Target, arsenate reductase from Alphaproteobacteria: MKEKAVSEVVIYHNPACGTSRNTLALLREKGVEPRVVEYLRAGWTEAQLTALAARAGVPLRAFLRTRGTPAEALGLTAPDVSEAALAAAMVRDPILVERPVVEGPGGVAVCRPPEKALTLL

Starting binder, a nanobody (VHH): EVQLVESGGGLVKPGGSLRLSCAASGFTDNFGIMAWFRQAPGKEREFVSKINFLGGAEYADSVKGRFTISRDNAKNSLYLQMNSLRAEDTAVYYCARSQFTGRIAYYIWGQGTLVTVSS

Modelled complex:
Amino acid sequence: MKEKAVSEVVIYHNPACGTSRNTLALLREKGVEPRVVEYLRAGWTEAQLTALAARAGVPLRAFLRTRGTPAEALGLTAPDVSEAALAAAMVRDPILVERPVVEGPGGVAVCRPPEKALTLL
Amino acid sequence: EVQLVESGGGLVKPGGSLRLSCAASGFTDNFGIMAWFRQAPGKEREFVSKINFLGGAEYADSVKGRFTISRDNAKNSLYLQMNSLRAEDTAVYYCARSQFTGRIAYYIWGQGTLVTVSS
Repeated sequence: MKEKAVSEVVIYHNPACGTSRNTLALLREKGVEPRVVEYLRAGWTEAQLTALAARAGVPLRAFLRTRGTPAEALGLTAPDVSEAALAAAMVRDPILVERPVVEGPGGVAVCRPPEKALTLL
Repeated sequence: EVQLVESGGGLVKPGGSLRLSCAASGFTDNFGIMAWFRQAPGKEREFVSKINFLGGAEYADSVKGRFTISRDNAKNSLYLQMNSLRAEDTAVYYCARSQFTGRIAYYIWGQGTLVTVSS
């Protein structure tokens, strides 16, 4: 018995990142062709980021990319930075979000390592 | 062709236990989410529990602490251990597994197994 679609698989992808490329390749190897969002070009909205973190079951700061970004210089690593401030910063500078983020029927996760994506299918 | 076949349903008294099984066949992989749903007479089908390939499980609030989901990836099988059963657990229990067409996931469903909890 077949029902209507349960969900869509989306990868928030950075093609310059090996982990992001390996995650996309793993999904394709398994026969899944995700919607690919190049988030550095598309950007984020605060609502999108809040929803992704909620589905992942983590605070938004778990999505903060520190190495290779201005996160520390902007004071974003301080423990008292609000979720609203983090979201606003990530909207202004999309590189501040860790990659790749994948969403699917099993939830949302930052897929580091790439195999974490298999828990979301 | 992919197929899910449930078994283990039956009549049990309140406070009793049952173990449901679901045998999956015809799937080319074992990574899809597997789940239990149930449908009581006159009600909509409702979520009971799901389990991912690595064993991460979720439960509906109404069954937490009483039901345990598990899977055996080598046997391509799904299980539901139901303890401390109540009259309101009476339902047809359905096994479900995610399947993909491109980027879209949908559930493949079994035919169901009846669980009756009655004095």

The site combined the target's N-terminal segment (M1 to V9), the stretch from K30 to R35, the loop at P105 and G106, and the C-terminal residues L118 to L121. In the starting complex, the nanobody's CDR3 formed backbone hydrogen bonds with target V6, S7, V9 and E33, while CDR1 and CDR2 lay against the C-terminal end. Both chains are numbered sequentially, without an antibody numbering scheme.

Every statement about binding was inferred from computed structures, and nothing was measured. Each step made one substitution in the nanobody and was compared with the template, meaning the best design up to that point.

The first step, I108T in CDR3, left the modelled interface about as good as before. I108 had only grazed target M1, and threonine made no steady contact with the target. Binder W109 also lost its packing on M1, which suggested that these contacts at the tip of the target chain contributed little. The starting design remained the template.

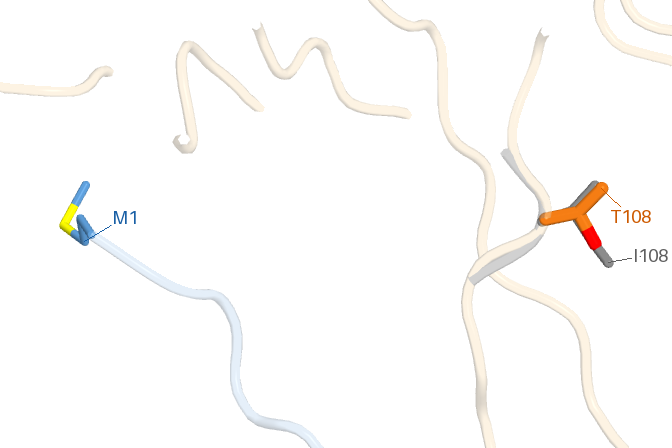
I108T near target M1, with the old side chain in gray, the new one in orange and the target in blue. Throughout, dashed lines are the polar contacts of just the one model drawn; the text counts only contacts that most of the models share.

Y107S, in CDR3, was predicted to weaken binding. The tyrosine had rested against target V6, whereas the serine variant could not be placed on the target with confidence. Serine is probably too small to replace the surface that an aromatic ring offers a valine.

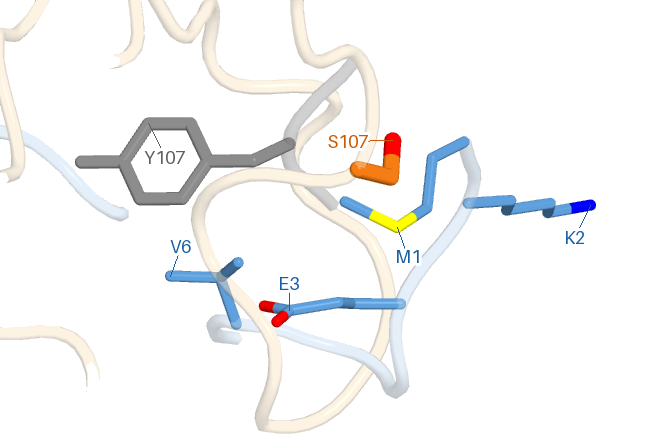
Y107S overlaid on the template's pose, with target M1, K2, E3 and V6.

With N52S in CDR2, the modelled interaction got weaker. N52 had packed against T119 in the target's last helix, and no reliable pose emerged for the variant. Both side chains are polar, so the greater reach of asparagine or its amide group may have mattered.

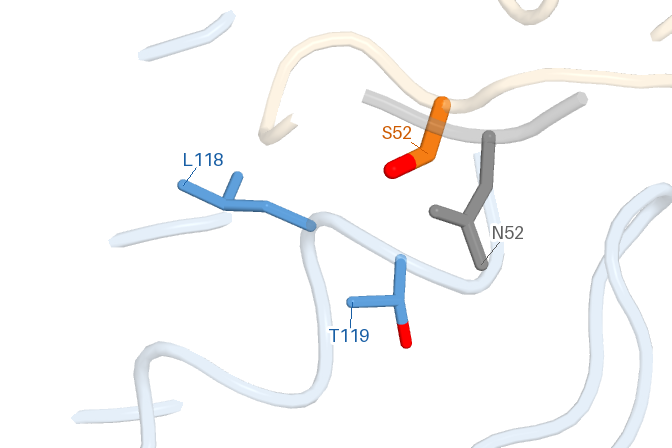
N52S beside target L118 and T119.

The CDR3 substitution F100Y was predicted to be harmless but brought no advantage, and it was not kept. Either ring sat on the hydrophobic patch formed by target V9, V32, P105 and L121, and binder F53 gained packing on target L118. The patch apparently accommodated an added hydroxyl without rewarding it.

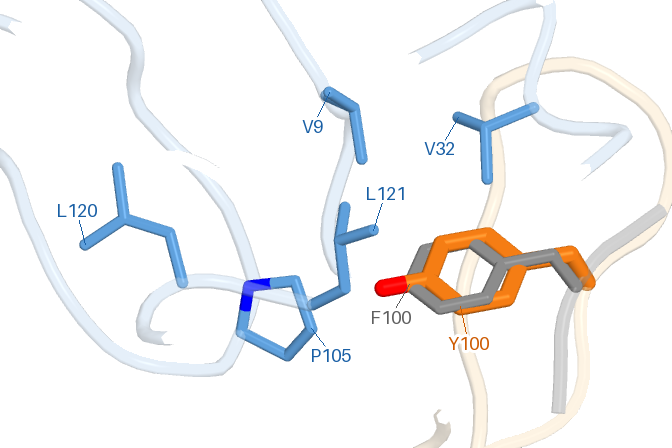
F100Y among target V9, V32, P105, L120 and L121.

The modelled interface deteriorated with I108P. Isoleucine had made only marginal contact with target M1, yet the proline variant had no dependable placement. Since threonine had been tolerated here, the likelier cause was the backbone: proline restricts its conformation and removes an amide hydrogen, which could disturb CDR3.

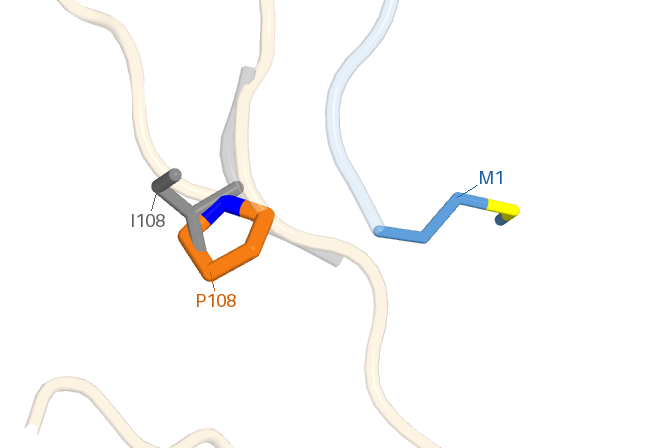
I108P superimposed on the template's pose, with target M1.

L54T, in CDR2, made no appreciable difference to predicted binding. Threonine lay against target T119 as leucine had, and binder K50 gained a hydrogen bond to the backbone of target P105. A large nonpolar side chain therefore seemed unnecessary here.

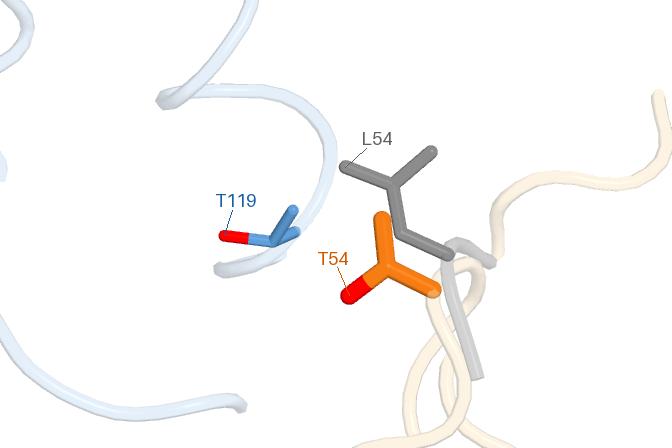
L54T next to target T119.

L54F, at the same position, was predicted to be neutral. The ring kept the contact with target T119 and extended to L118, but the added packing brought no evident benefit. Position 54 thus accepted both smaller and larger residues, and the template retained leucine.

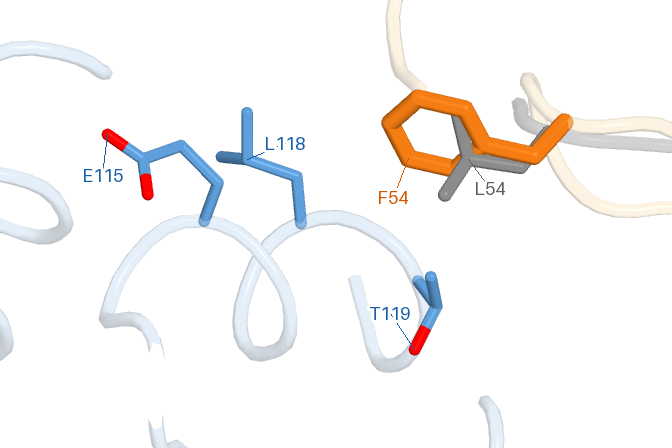
L54F with target E115, L118 and T119.

The Y107R variant was predicted to bind more weakly. In place of the tyrosine's packing on target V6, there was no trustworthy pose to examine. Neither a small polar residue nor a long cationic one had replaced tyrosine successfully, suggesting that the flat ring mattered more than size alone.

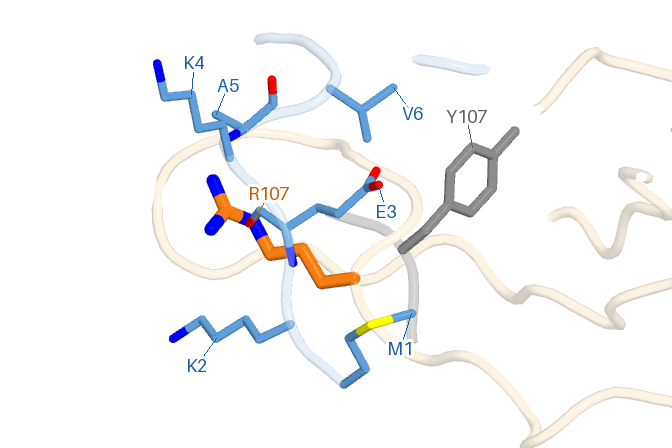
Y107R laid onto the template's pose, with target M1 through V6.

N52R was predicted to be harmful. The asparagine had contacted target T119, but the arginine variant's position on the target was uncertain. Together with the serine result, this pointed to a site suited to the dimensions and hydrogen bonding of asparagine. The template was still the starting design.

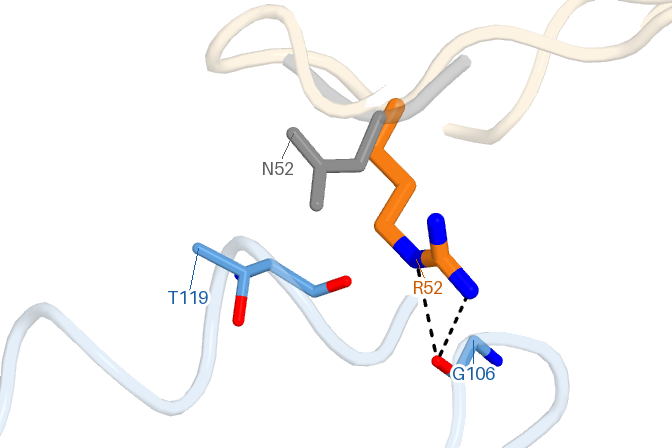
N52R near target G106 and T119.

With F53I in CDR2, the modelled interface improved. Phenylalanine had only brushed target L118, whereas isoleucine packed against it; binder W109 meanwhile lost its contact with target M1. The branched aliphatic side chain may have fitted the leucine better, although added contact with L118 had not sufficed in the F100Y or L54F variants. F53I was carried into the template.

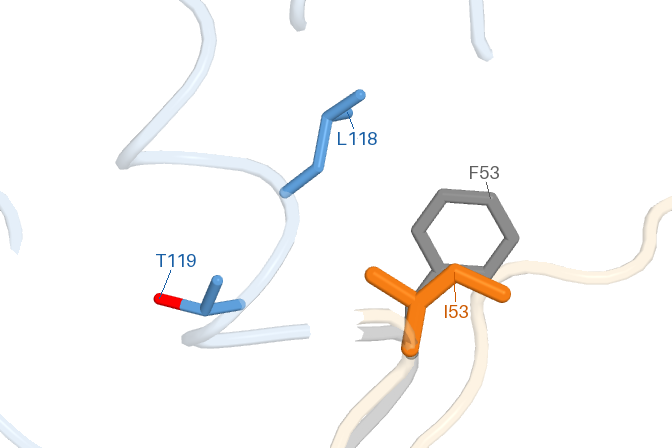
F53I beside target L118 and T119.

Y106K, in CDR3, was predicted to strengthen binding greatly. In the template, the tyrosine had scarcely reached target A5 and V6, while lysine packed on V6. Contacts also appeared between binder F47 and target M1, binder K50 and target E3, and binder Y107 and target A5. No salt bridge was seen for the new lysine, so its slender, flexible chain may instead have let the target's N-terminal segment settle against the nanobody. The template now carried F53I and Y106K.

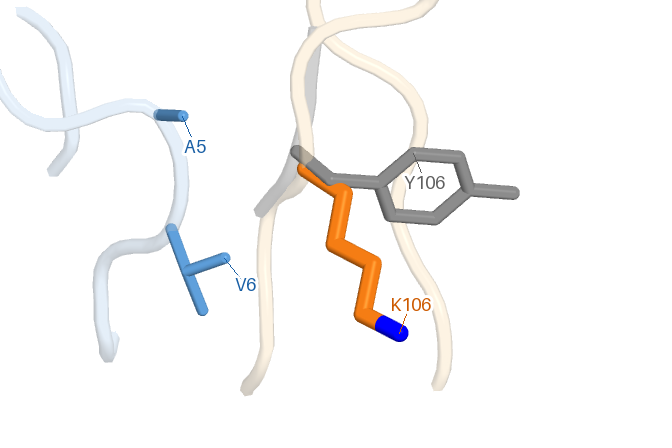
Y106K with target A5 and V6.

The modelled interaction got much weaker with I104R in CDR3. Isoleucine had packed on target E8, and arginine lay against V6 instead of pairing with that glutamate. Binder K106 lost its own packing on V6, and the hydrogen bonds from binder K50 and R103 to the backbones of target P105 and E33, respectively, disappeared. The long side chain appeared to unsettle its neighbours, and a nearby acidic residue was no guarantee that a positive charge would help.

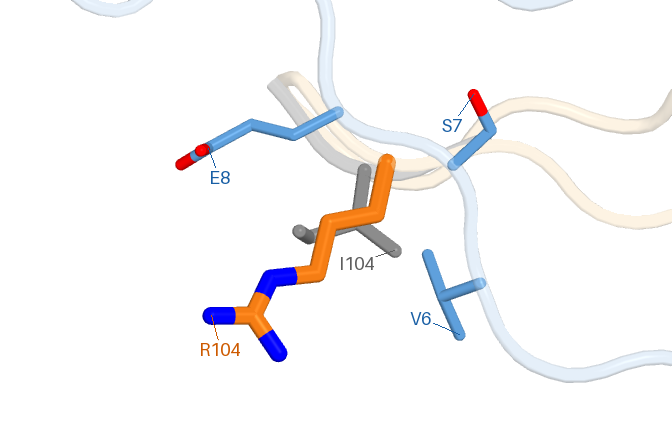
I104R alongside target V6, S7 and E8.

A105Y, also in CDR3, made the modelled interface deteriorate sharply. Alanine had packed on target P105 while forming a backbone hydrogen bond with target S7, and the tyrosine variant gave no convincing pose. Where two backbones approach so closely, there was probably no room for an aromatic ring.

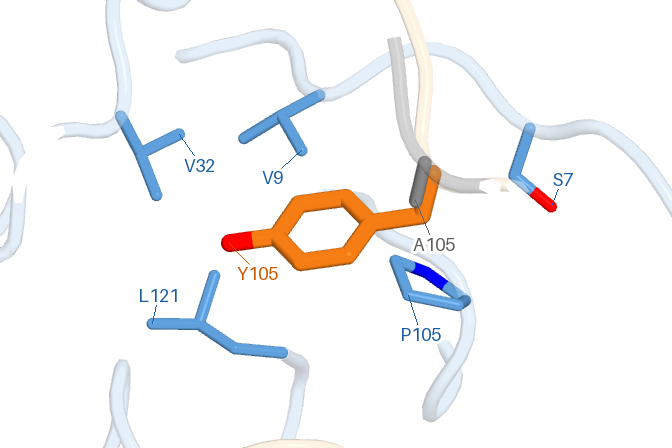
A105Y overlaid on the template's pose, with target S7, V9, V32, P105 and L121.

Predicted binding was essentially unchanged by G32A in CDR1. Glycine and alanine each made only glancing contact with target L121, and binder F31 lost its packing on target V32. The extra methyl group seemed to find nothing useful to do, and glycine stayed in the template.

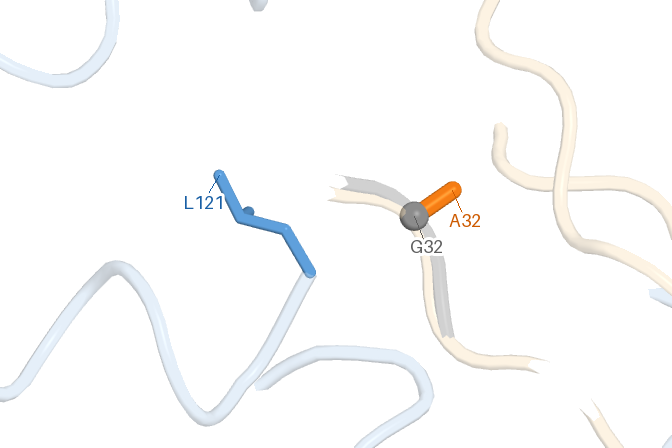
G32A near target L121.

The CDR1 variant F31Y was predicted to bind more weakly. Phenylalanine had packed on target K30, V32 and L121. Tyrosine kept K30 and L121 and added a hydrogen bond to the K30 backbone, but lost V32. That contact had also vanished without penalty in G32A, so the contacts did not fully explain the result; the cost of removing water from the hydroxyl may have contributed.

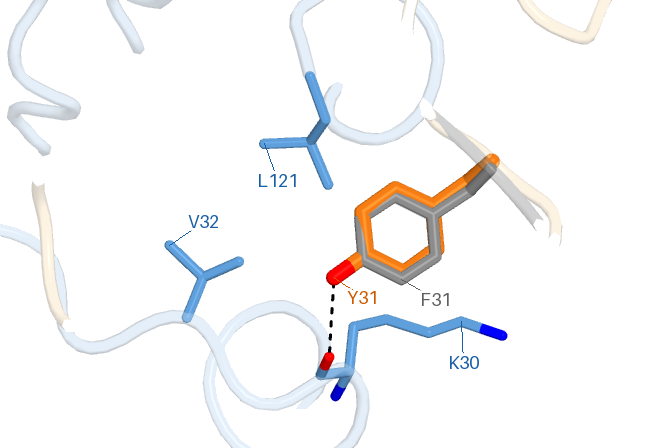
F31Y among target K30, V32 and L121.

I33L, in CDR1, was predicted to be harmless, with no gain to carry forward. The backbone hydrogen bond with target L121 persisted, while packing shifted from target G106 and L121 to P105 and G106. The two isomers apparently traded one nonpolar contact for another of similar value.

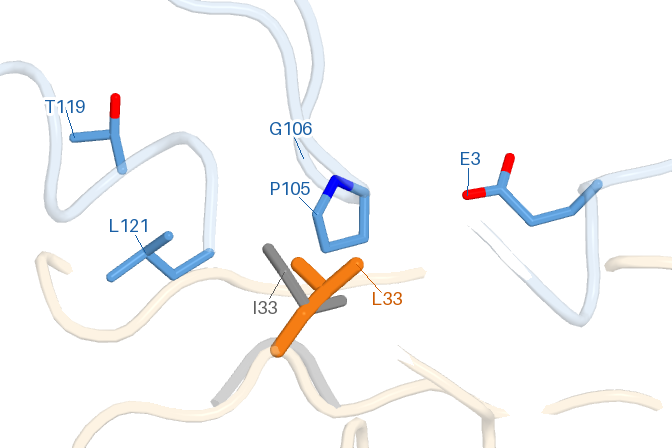
I33L with target E3, P105, G106, T119 and L121.

With S98V in CDR3, the nanobody was predicted to bind far more tightly. Serine had hardly touched target P105, whereas valine packed against it. Binder I33 moved its packing from target G106 to P105, and binder L54 gained target L118. Replacing a small polar side chain with a branched nonpolar one plausibly completed a hydrophobic cluster around the proline ring. S98V joined the template.

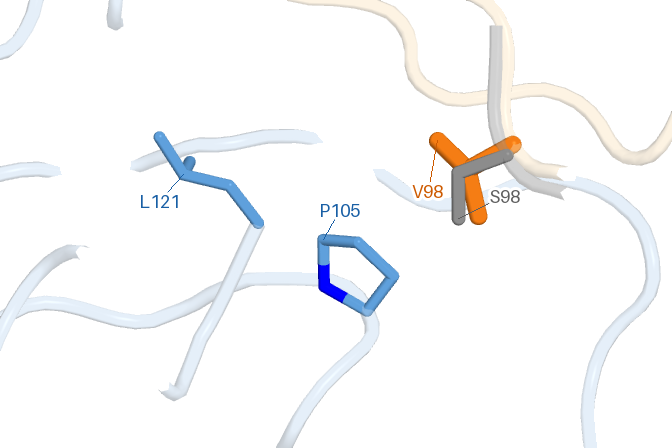
S98V beside target P105 and L121.

I33R was predicted to be very harmful. Like isoleucine, arginine packed on target P105 and L121, but hydrogen bonds to the backbones of T119 and L121 replaced the original backbone-to-backbone bond with L121. Binder N52 lost both its packing and its hydrogen bond at T119, and binder K50 lost its bond to P105. Arginine seemed to win its polar contacts at its neighbours' expense, in a place that had accepted either aliphatic residue.

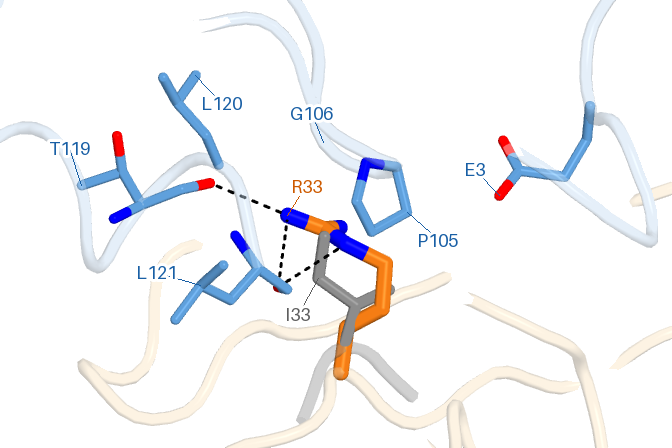
I33R with target E3, P105, G106, T119, L120 and L121.

The best design overall combined F53I, S98V and Y106K. It had a confidently modelled interface and was predicted to bind far more tightly than the starting nanobody.

Final sequence: EVQLVESGGGLVKPGGSLRLSCAASGFTDNFGIMAWFRQAPGKEREFVSKINILGGAEYADSVKGRFTISRDNAKNSLYLQMNSLRAEDTAVYYCARVQFTGRIAKYIWGQGTLVTVSS

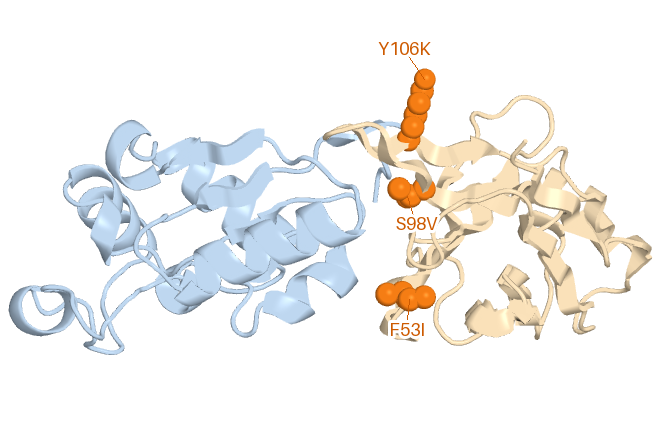
The final complex, with the target in pale blue, the binder in pale orange and the side chains introduced by F53I, S98V and Y106K as orange spheres.

Taken together, the predictions favored a binder whose CDR3 paired with the target's backbone. In the final model, binder G102, R103, A105 and Y107 made such bonds with target E33, V9, S7 and A5, and R103 added a salt bridge to target E8. Among the residues compared, this stretch did best with isoleucine at 104, a small alanine at 105, a flexible lysine at 106 and an aromatic tyrosine at 107. Nearby, target E3 was held by a salt bridge from binder K50, a hydrogen bond from Y107 and packing from framework F37 and F47.

Around target V32, P105 and L121, the predictions favored nonpolar binder side chains: phenylalanine at 31, isoleucine or leucine at 33, valine at 98 and an aromatic ring at 100. At the target's last helix they preferred asparagine at binder position 52 and isoleucine at 53, while 54 was permissive. The changes to avoid were arginine at 33, 52, 104 or 107, serine at 52 or 107, tyrosine at 31 or 105, and proline at 108. New hydrogen bonds alone did not ensure tighter predicted binding; the gains came where a residue that had scarcely reached the target was replaced by one that packed against it.